# Shaping a minibinder against a TusA family sulfurtransferase

A loop cysteine, followed directly by a proline, marked the site on this target, a TusA family sulfurtransferase from Caulobacteraceae. The binder was an 80-residue miniprotein. All structures and outcomes described here were predicted by a model, and none was measured in an experiment.

Target sequence: MAEITIDARGHRCPVPTLRLRRAMQEAEPGDILILHASDPMARIDVPHFLSDLPADLASVETAENGDLSFRIILTGRLR

Starting binder: KKKKKKKNDFDLDDFDAEDLLEFVGKYLKDVRPFYKKYKKSLGGQDDEEVRKAAIKIVDETIEYTDEILDAIDELKKKLN

A model of the two together, with the target as the first chain:
Amino acid sequence: MAEITIDARGHRCPVPTLRLRRAMQEAEPGDILILHASDPMARIDVPHFLSDLPADLASVETAENGDLSFRIILTGRLR
Amino acid sequence: KKKKKKKNDFDLDDFDAEDLLEFVGKYLKDVRPFYKKYKKSLGGQDDEEVRKAAIKIVDETIEYTDEILDAIDELKKKLN
């Protein structure tokens, strides 16, 4: 089990979800992915993107500056 | 003369052509009606300042996704 951090702060849709997808393709089931984003639409995009994938959105944290951190648990391979 | 914007705006530097055609285009077309549906649901938000801010963010996001989709269409013309 690994914890993989993806930084997409300063980018807009679709960059946060594209970077997340790329990391998920390289990850193993059980890995934890931490996505950082500053685009407020990521709060909508990330759950939508994950909804038909083998992944669980475990938590969403919002910093005081509005930055989002998503904790995602990969439950299967993207294939 | 074309001038690239900074990477935190309308920026295609993070993508290659395969990513644009296979993921980004399909994703944006899929999510765009959801953005419109979400915008409509914001009419139920009682806090006027929150409602106006949320609508503005969604509108700007839709406009930006349309610009990306237009860029993808131009790329497809070059590949065909």
């Amino acid at each position: 089990m690994a914890e993989i951090t993806i930084d997409a702060r300063g980018h807009r849709c679709p960059v946060p979800t594209l970077r997340l997808r790329r990391a998920m393709q390289e990850a193993e089931p059980g890995d934890i992915l931490i996505l950082h984003a500053s685009d407020p639409m990521a709060r909508i995009d990330v759950p939508h993107f994950l909804s038909d994938l083998p992944a669980d959105l475990a938590s969403v944290e919002t910093a005081e500056n509005g930055d989002l951190s998503f904790r995602i648990i990969l439950t299967g391979r993207l294939r | 003369k074309k001038k690239k914007k900074k990477k935190n705006d309308f920026d295609l530097d993070d993508f290659d052509a395969e990513d644009l055609l296979e993921f980004v285009g399909k994703y944006l077309k899929d999510v765009r009606p959801f953005y419109k549906k979400y915008k409509k649901s914001l009419g139920g938000q009682d806090d006027e300042e929150v409602r106006k801010a949320a609508i503005k963010i969604v509108d700007e996001t839709i406009e930006y996704t349309d610009e990306i989709l237009d860029a993808i269409d131009e790329l497809k013309k070059k590949l065909n």

Each mutant was made from the incumbent, the best design at that point, and compared with it. Substitutions always refer to the binder.

## The aromatic face of helix 1

With p.Val24Ala + p.Tyr35Lys, predicted affinity decreased. In the starting binder, Val24 lay against target Pro14, while Tyr35 covered target Met41, Ile44 and Asp45 and hydrogen-bonded to that aspartate. The mutant could not be placed reliably. Lysine might pair with an aspartate but lacks a flat packing surface, and alanine has less reach than valine, so either substitution could have been responsible.

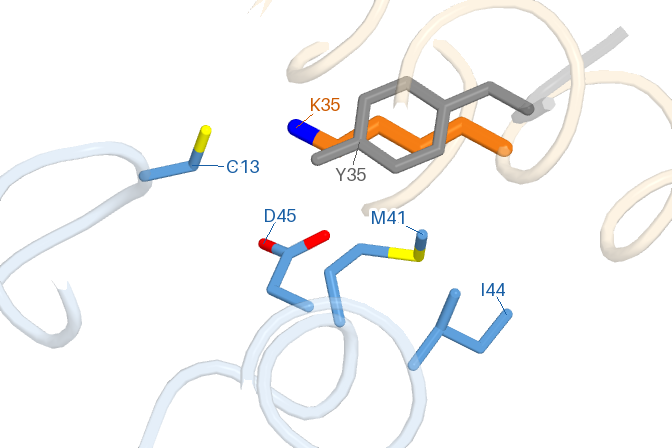
The p.Tyr35Lys substitution, with the old side chain in gray, the new one in orange, and target Cys13, Met41, Ile44 and Asp45 in blue. Dashes in these pictures mark polar contacts in a single prediction; the text counts only contacts that most of the models share.

The pair p.Phe23Asp + p.Tyr27Lys decreased predicted affinity. Binder Phe23 had rested on target Leu18, Arg21 and Phe49. Binder Tyr27, a helical turn away, had met target Pro14, Thr17 and Phe49 and hydrogen-bonded to Asp45. No dependable complex emerged, plausibly because charges had replaced rings over a largely nonpolar surface.

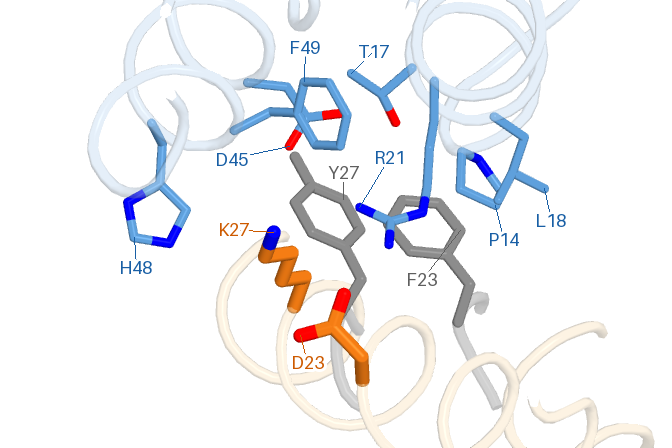
The p.Phe23Asp + p.Tyr27Lys substitutions with target Pro14, Thr17, Leu18, Arg21, Asp45, His48 and Phe49.

## The N-terminal loop

For p.Lys7Glu + p.Asn8Tyr, predicted affinity was essentially unchanged, and the starting design remained the incumbent. Binder Lys7 had no lasting partner, and Asn8 only grazed target Gly10 and His11. Neither replacement held on to the target, which probably explains why a charge reversal and a new ring mattered so little.

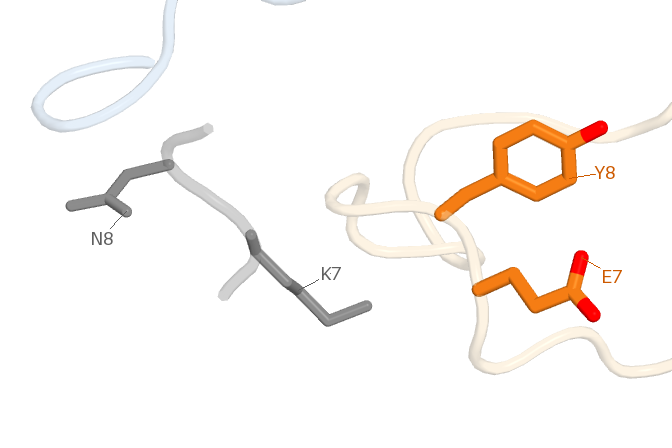
The p.Lys7Glu + p.Asn8Tyr substitutions, with the old binder laid onto the new pose and no target residue near enough to draw.

## Target Pro40 to His48 and the flanking contacts

On its own, p.Tyr38Lys decreased predicted affinity. The tyrosine, on binder helix 1, had leaned on target Ile44, and the mutant's position on the target was uncertain. A broad ring probably covered that branched hydrocarbon better than a flexible, charged chain could.

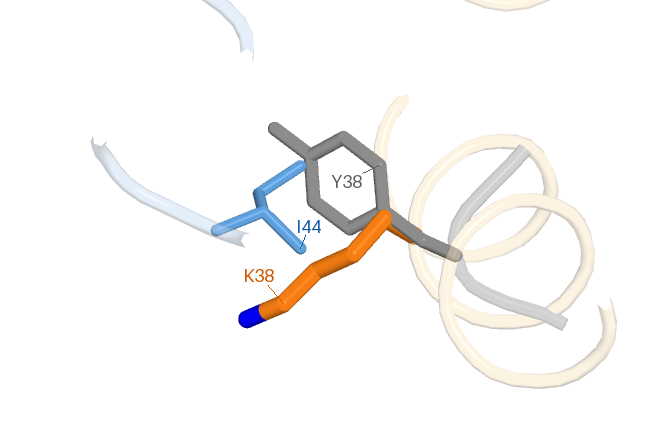
The p.Tyr38Lys substitution beside target Ile44.

Combining p.Tyr35Phe + p.Ile57Val brought a decrease in predicted affinity. Phenylalanine kept the ring but lacked the hydroxyl that had bonded to target Asp45. On binder helix 2, valine shortened a side chain that had touched target Pro40 and Met41. The missing hydrogen bond was a reasonable suspect, but two substitutions and no trustworthy structure left the cause open.

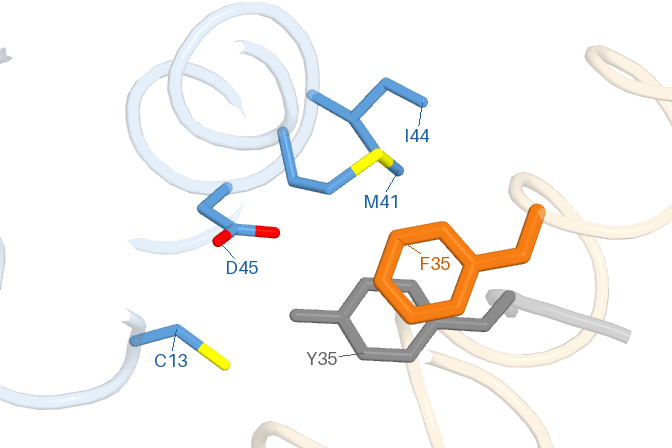
The p.Tyr35Phe substitution with target Cys13, Met41, Ile44 and Asp45.

The mutant p.Val31His + p.Tyr64Ile showed decreased predicted affinity. Binder Val31, on helix 1, had sat against target His48, and Tyr64, on helix 2, against target Arg12. A polar ring may have fitted poorly at position 31, or the tyrosine may have been missed. The modelled complex was too uncertain to tell.

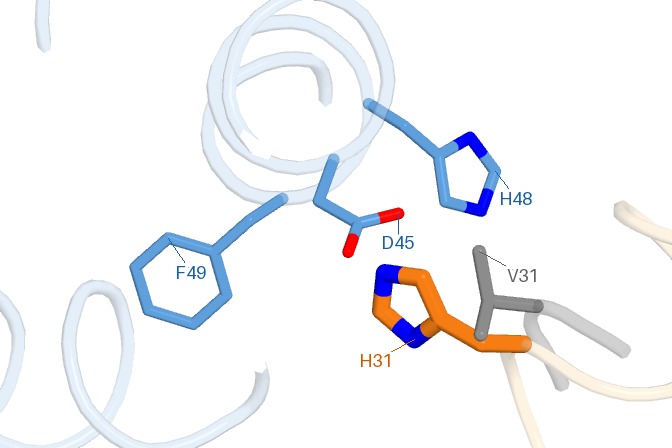
The p.Val31His substitution near target Asp45, His48 and Phe49.

After p.Lys7Leu + p.Phe15Leu, predicted affinity stayed about level. Binder Phe15, on helix 1, had covered target Pro14, Val15 and Leu18, whereas Leu15 made no stable contact and Leu7 only brushed target Arg21. The binder shifted, separating its Phe23 from target Phe49 and breaking a backbone hydrogen bond between its Asp14 and target Arg22. New backbone hydrogen bonds may have compensated, linking binder Asn8 and Phe10 to target Arg21, and Phe10 to target Gln25. The mutant was not kept.

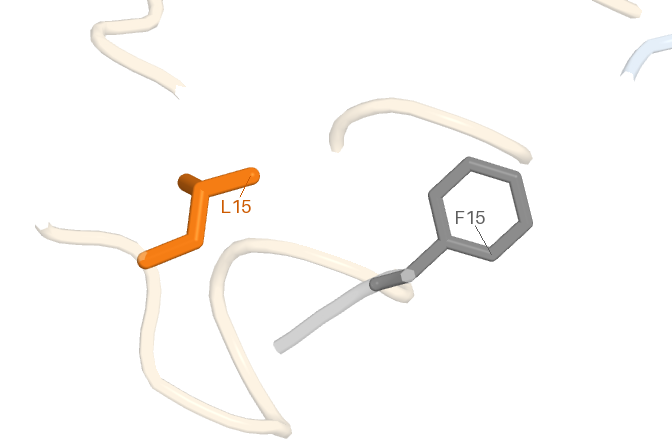
The p.Phe15Leu substitution, with the old binder superposed on the new pose and no target residue within drawing range.

Introducing p.Tyr35Arg alone decreased predicted affinity. Arginine could in principle have formed a salt bridge with target Asp45, yet no convincing arrangement was found. An opposite charge apparently could not replace a ring that both bonded to the aspartate and lay across target Met41 and Ile44.

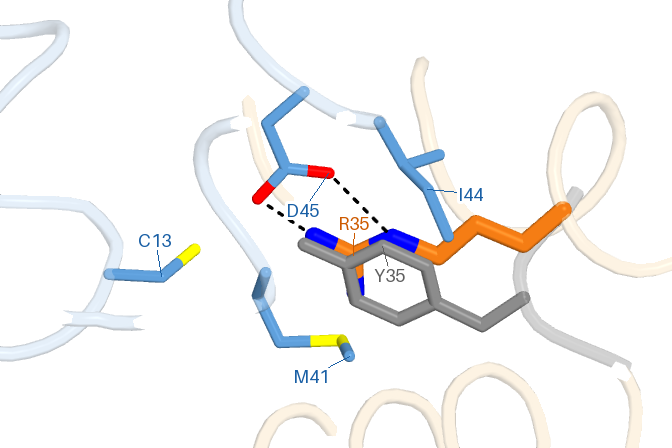
The p.Tyr35Arg substitution with target Cys13, Met41, Ile44 and Asp45.

With p.Val31Ile + p.Ile57Gln, predicted affinity increased, and this mutant became the incumbent. Where binder Val31 had reached only target His48, the longer isoleucine also reached Ile44 and Asp45. Binder Gln57 stayed on target Pro40 but let go of Met41. Hydrogen bonds from binder Asp14 to target Arg22 and from binder Asp30 to target His48 were lost. Fuller packing at position 31 was a plausible source of the gain, although neither substitution was tested alone.

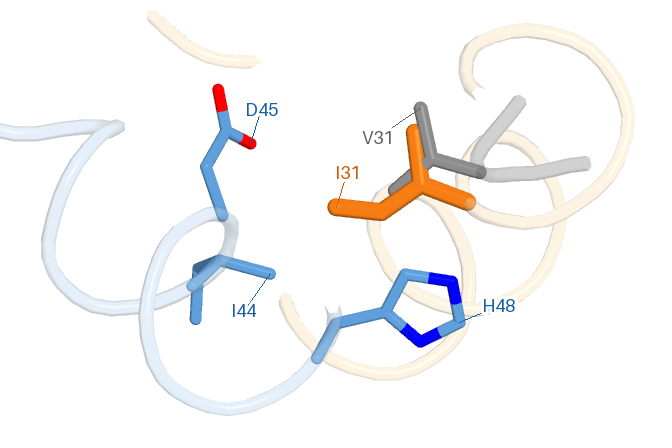
The p.Val31Ile substitution beside target Ile44, Asp45 and His48.

## The surface around target Thr17 and Phe49

The single substitution p.Tyr27Phe increased predicted affinity and was carried forward. The ring kept its contacts with target Thr17, Asp45, His48 and Phe49, while giving up Pro14 and the hydrogen bond to Asp45. Burying a hydroxyl means stripping away its water, and here the bond may not have repaid that cost.

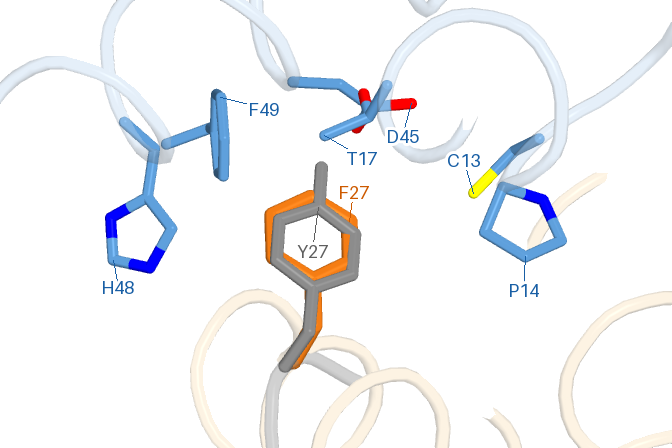
The p.Tyr27Phe substitution among target Cys13, Pro14, Thr17, Asp45, His48 and Phe49.

For p.Phe27Val + p.Thr61Phe, predicted affinity decreased sharply. Valine was probably too short to span target Thr17 and Phe49 as the ring had. On binder helix 2, a bulky phenylalanine may also have crowded the spot where Thr61 met target Met41. Neither idea could be checked, because the mutant had no well-defined placement.

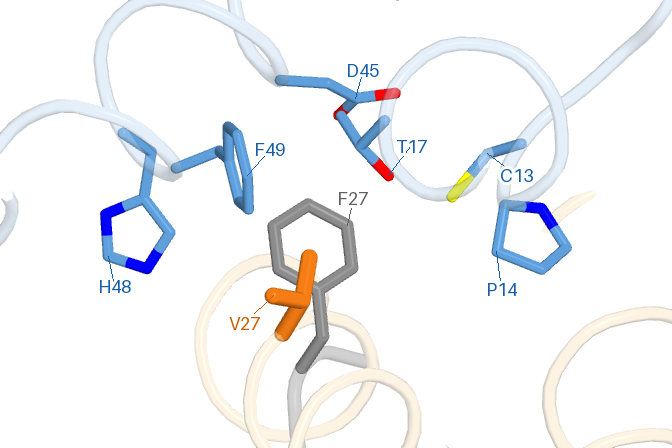
The p.Phe27Val substitution with target Pro14, Thr17, Asp45, His48 and Phe49.

The pair p.Phe27Asn + p.Phe34His caused a large decrease in predicted affinity. The small, polar Asn27 only skimmed target Thr17 and Phe49, and binder Ile31 lost target Ile44. Further along helix 1, His34 preserved the packing of Phe34 on target His48 and added a hydrogen bond to it. That bond seemingly could not offset the lost nonpolar contact.

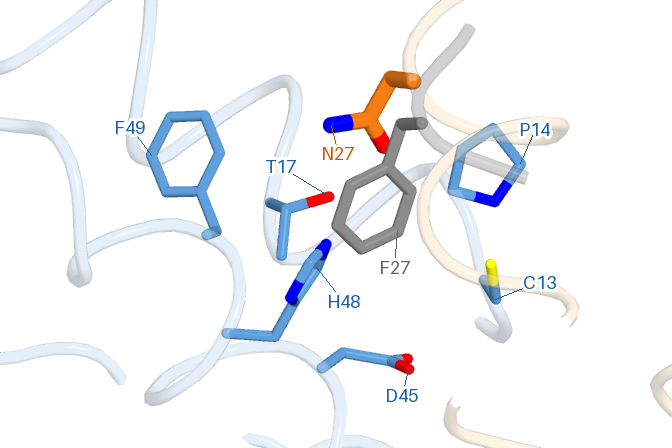
The p.Phe27Asn substitution near target Pro14, Thr17, Asp45, His48 and Phe49.

When p.Phe15Leu + p.Phe27Met was tried, predicted affinity decreased. Binder Leu15 again lost the contacts with target Pro14, Val15 and Leu18. Binder Met27 lay on target Pro14 and Thr17 but missed Asp45, His48 and Phe49. This suggested that position 27 needed a ring's shape as well as hydrophobicity, though Leu15 may have shared the blame.

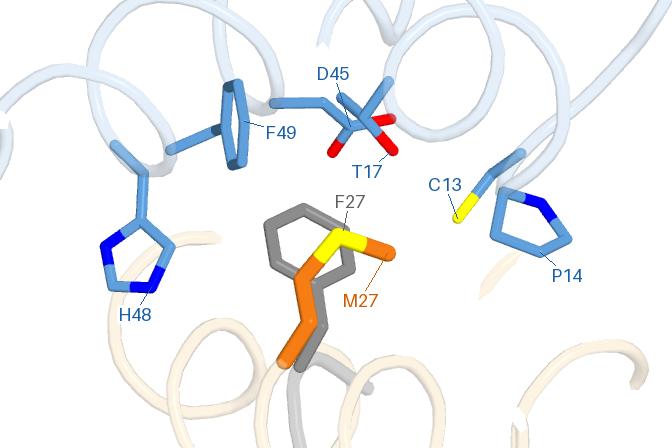
The p.Phe27Met substitution beside target Pro14, Thr17, Asp45, His48 and Phe49.

## Target Met41 and the cysteine loop

Together, p.Glu22Asp + p.Gln57His increased predicted affinity, giving a new incumbent. Binder position 22, on helix 1, had no persistent contact before or after. Binder His57 kept target Pro40, recovered Met41 and hydrogen-bonded to Asp39, while binder Val24 came off target Pro14. A ring able both to pack and to bond made His57 the likelier contributor, but its effect was not isolated.

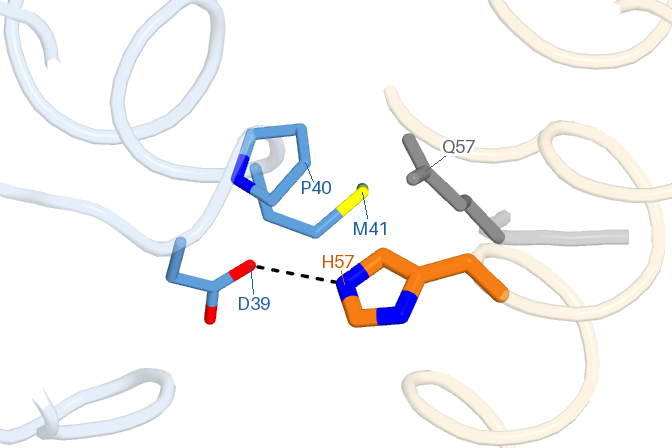
The p.Gln57His substitution with target Asp39, Pro40 and Met41.

The substitution p.Leu28Ile left predicted affinity much as it was, and the incumbent stood. On binder helix 1, Leu28 had lightly touched target Cys13 and Pro14. Its isomer made no regular contact, while binder Thr65 settled against target Cys13. These small changes may have cancelled out.

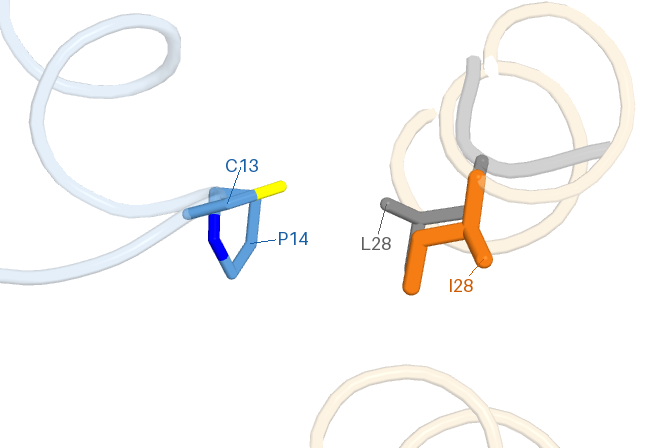
The p.Leu28Ile substitution near target Cys13 and Pro14.

With p.Asp14Gly + p.Tyr35His, predicted affinity increased, and both substitutions were kept. Binder Asp14, on helix 1, had by then no stable partner, and glycine gained none. Binder His35 still packed against target Met41 and Ile44 and hydrogen-bonded to Asp45, though it no longer packed against that aspartate. Binder Phe27 and Leu28 now engaged target Pro14, and binder Thr61 reached target Cys13. The smaller ring may have let the helices settle toward this loop, but a contribution from glycine could not be excluded.

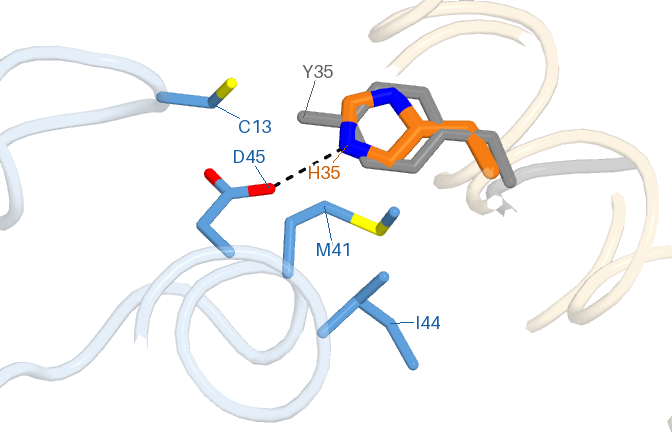
The p.Tyr35His substitution with target Cys13, Met41, Ile44 and Asp45.

## The whole interface

The best design overall carried p.Asp14Gly + p.Glu22Asp + p.Tyr27Phe + p.Val31Ile + p.Tyr35His + p.Ile57His. Its predicted affinity had increased greatly over the start, and its interface was modelled with confidence.

Final binder: KKKKKKKNDFDLDGFDAEDLLDFVGKFLKDIRPFHKKYKKSLGGQDDEEVRKAAIKHVDETIEYTDEILDAIDELKKKLN

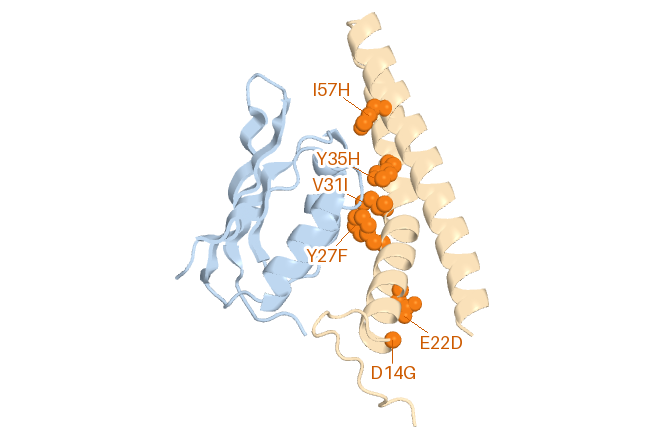
The final complex, with the target in pale blue, the binder in pale orange, and side chains that differ from the start as orange spheres.

The predictions favored a largely nonpolar, ring-rich face on binder helix 1. Phe23 covered target Leu18, Arg21 and Phe49, and Phe27 spanned target Pro14, Thr17, Asp45, His48 and Phe49. Isoleucine suited binder position 31, over target Ile44, Asp45 and His48, while binder Phe34 met His48 and binder Tyr38 covered Met41 and Ile44.

Beside the target's aspartates, the favored designs had rings that could also hydrogen-bond: binder His35 for Asp45 and His57 for Asp39, although each arrived with a second substitution. Binder Val58 and Thr61 completed the packing around target Met41.

The clearest things to avoid were arginine at binder position 35 and lysine at 38. Paired substitutions also argued, less directly, against lysine or phenylalanine at 35, aspartate at 23, and non-aromatic side chains at 27.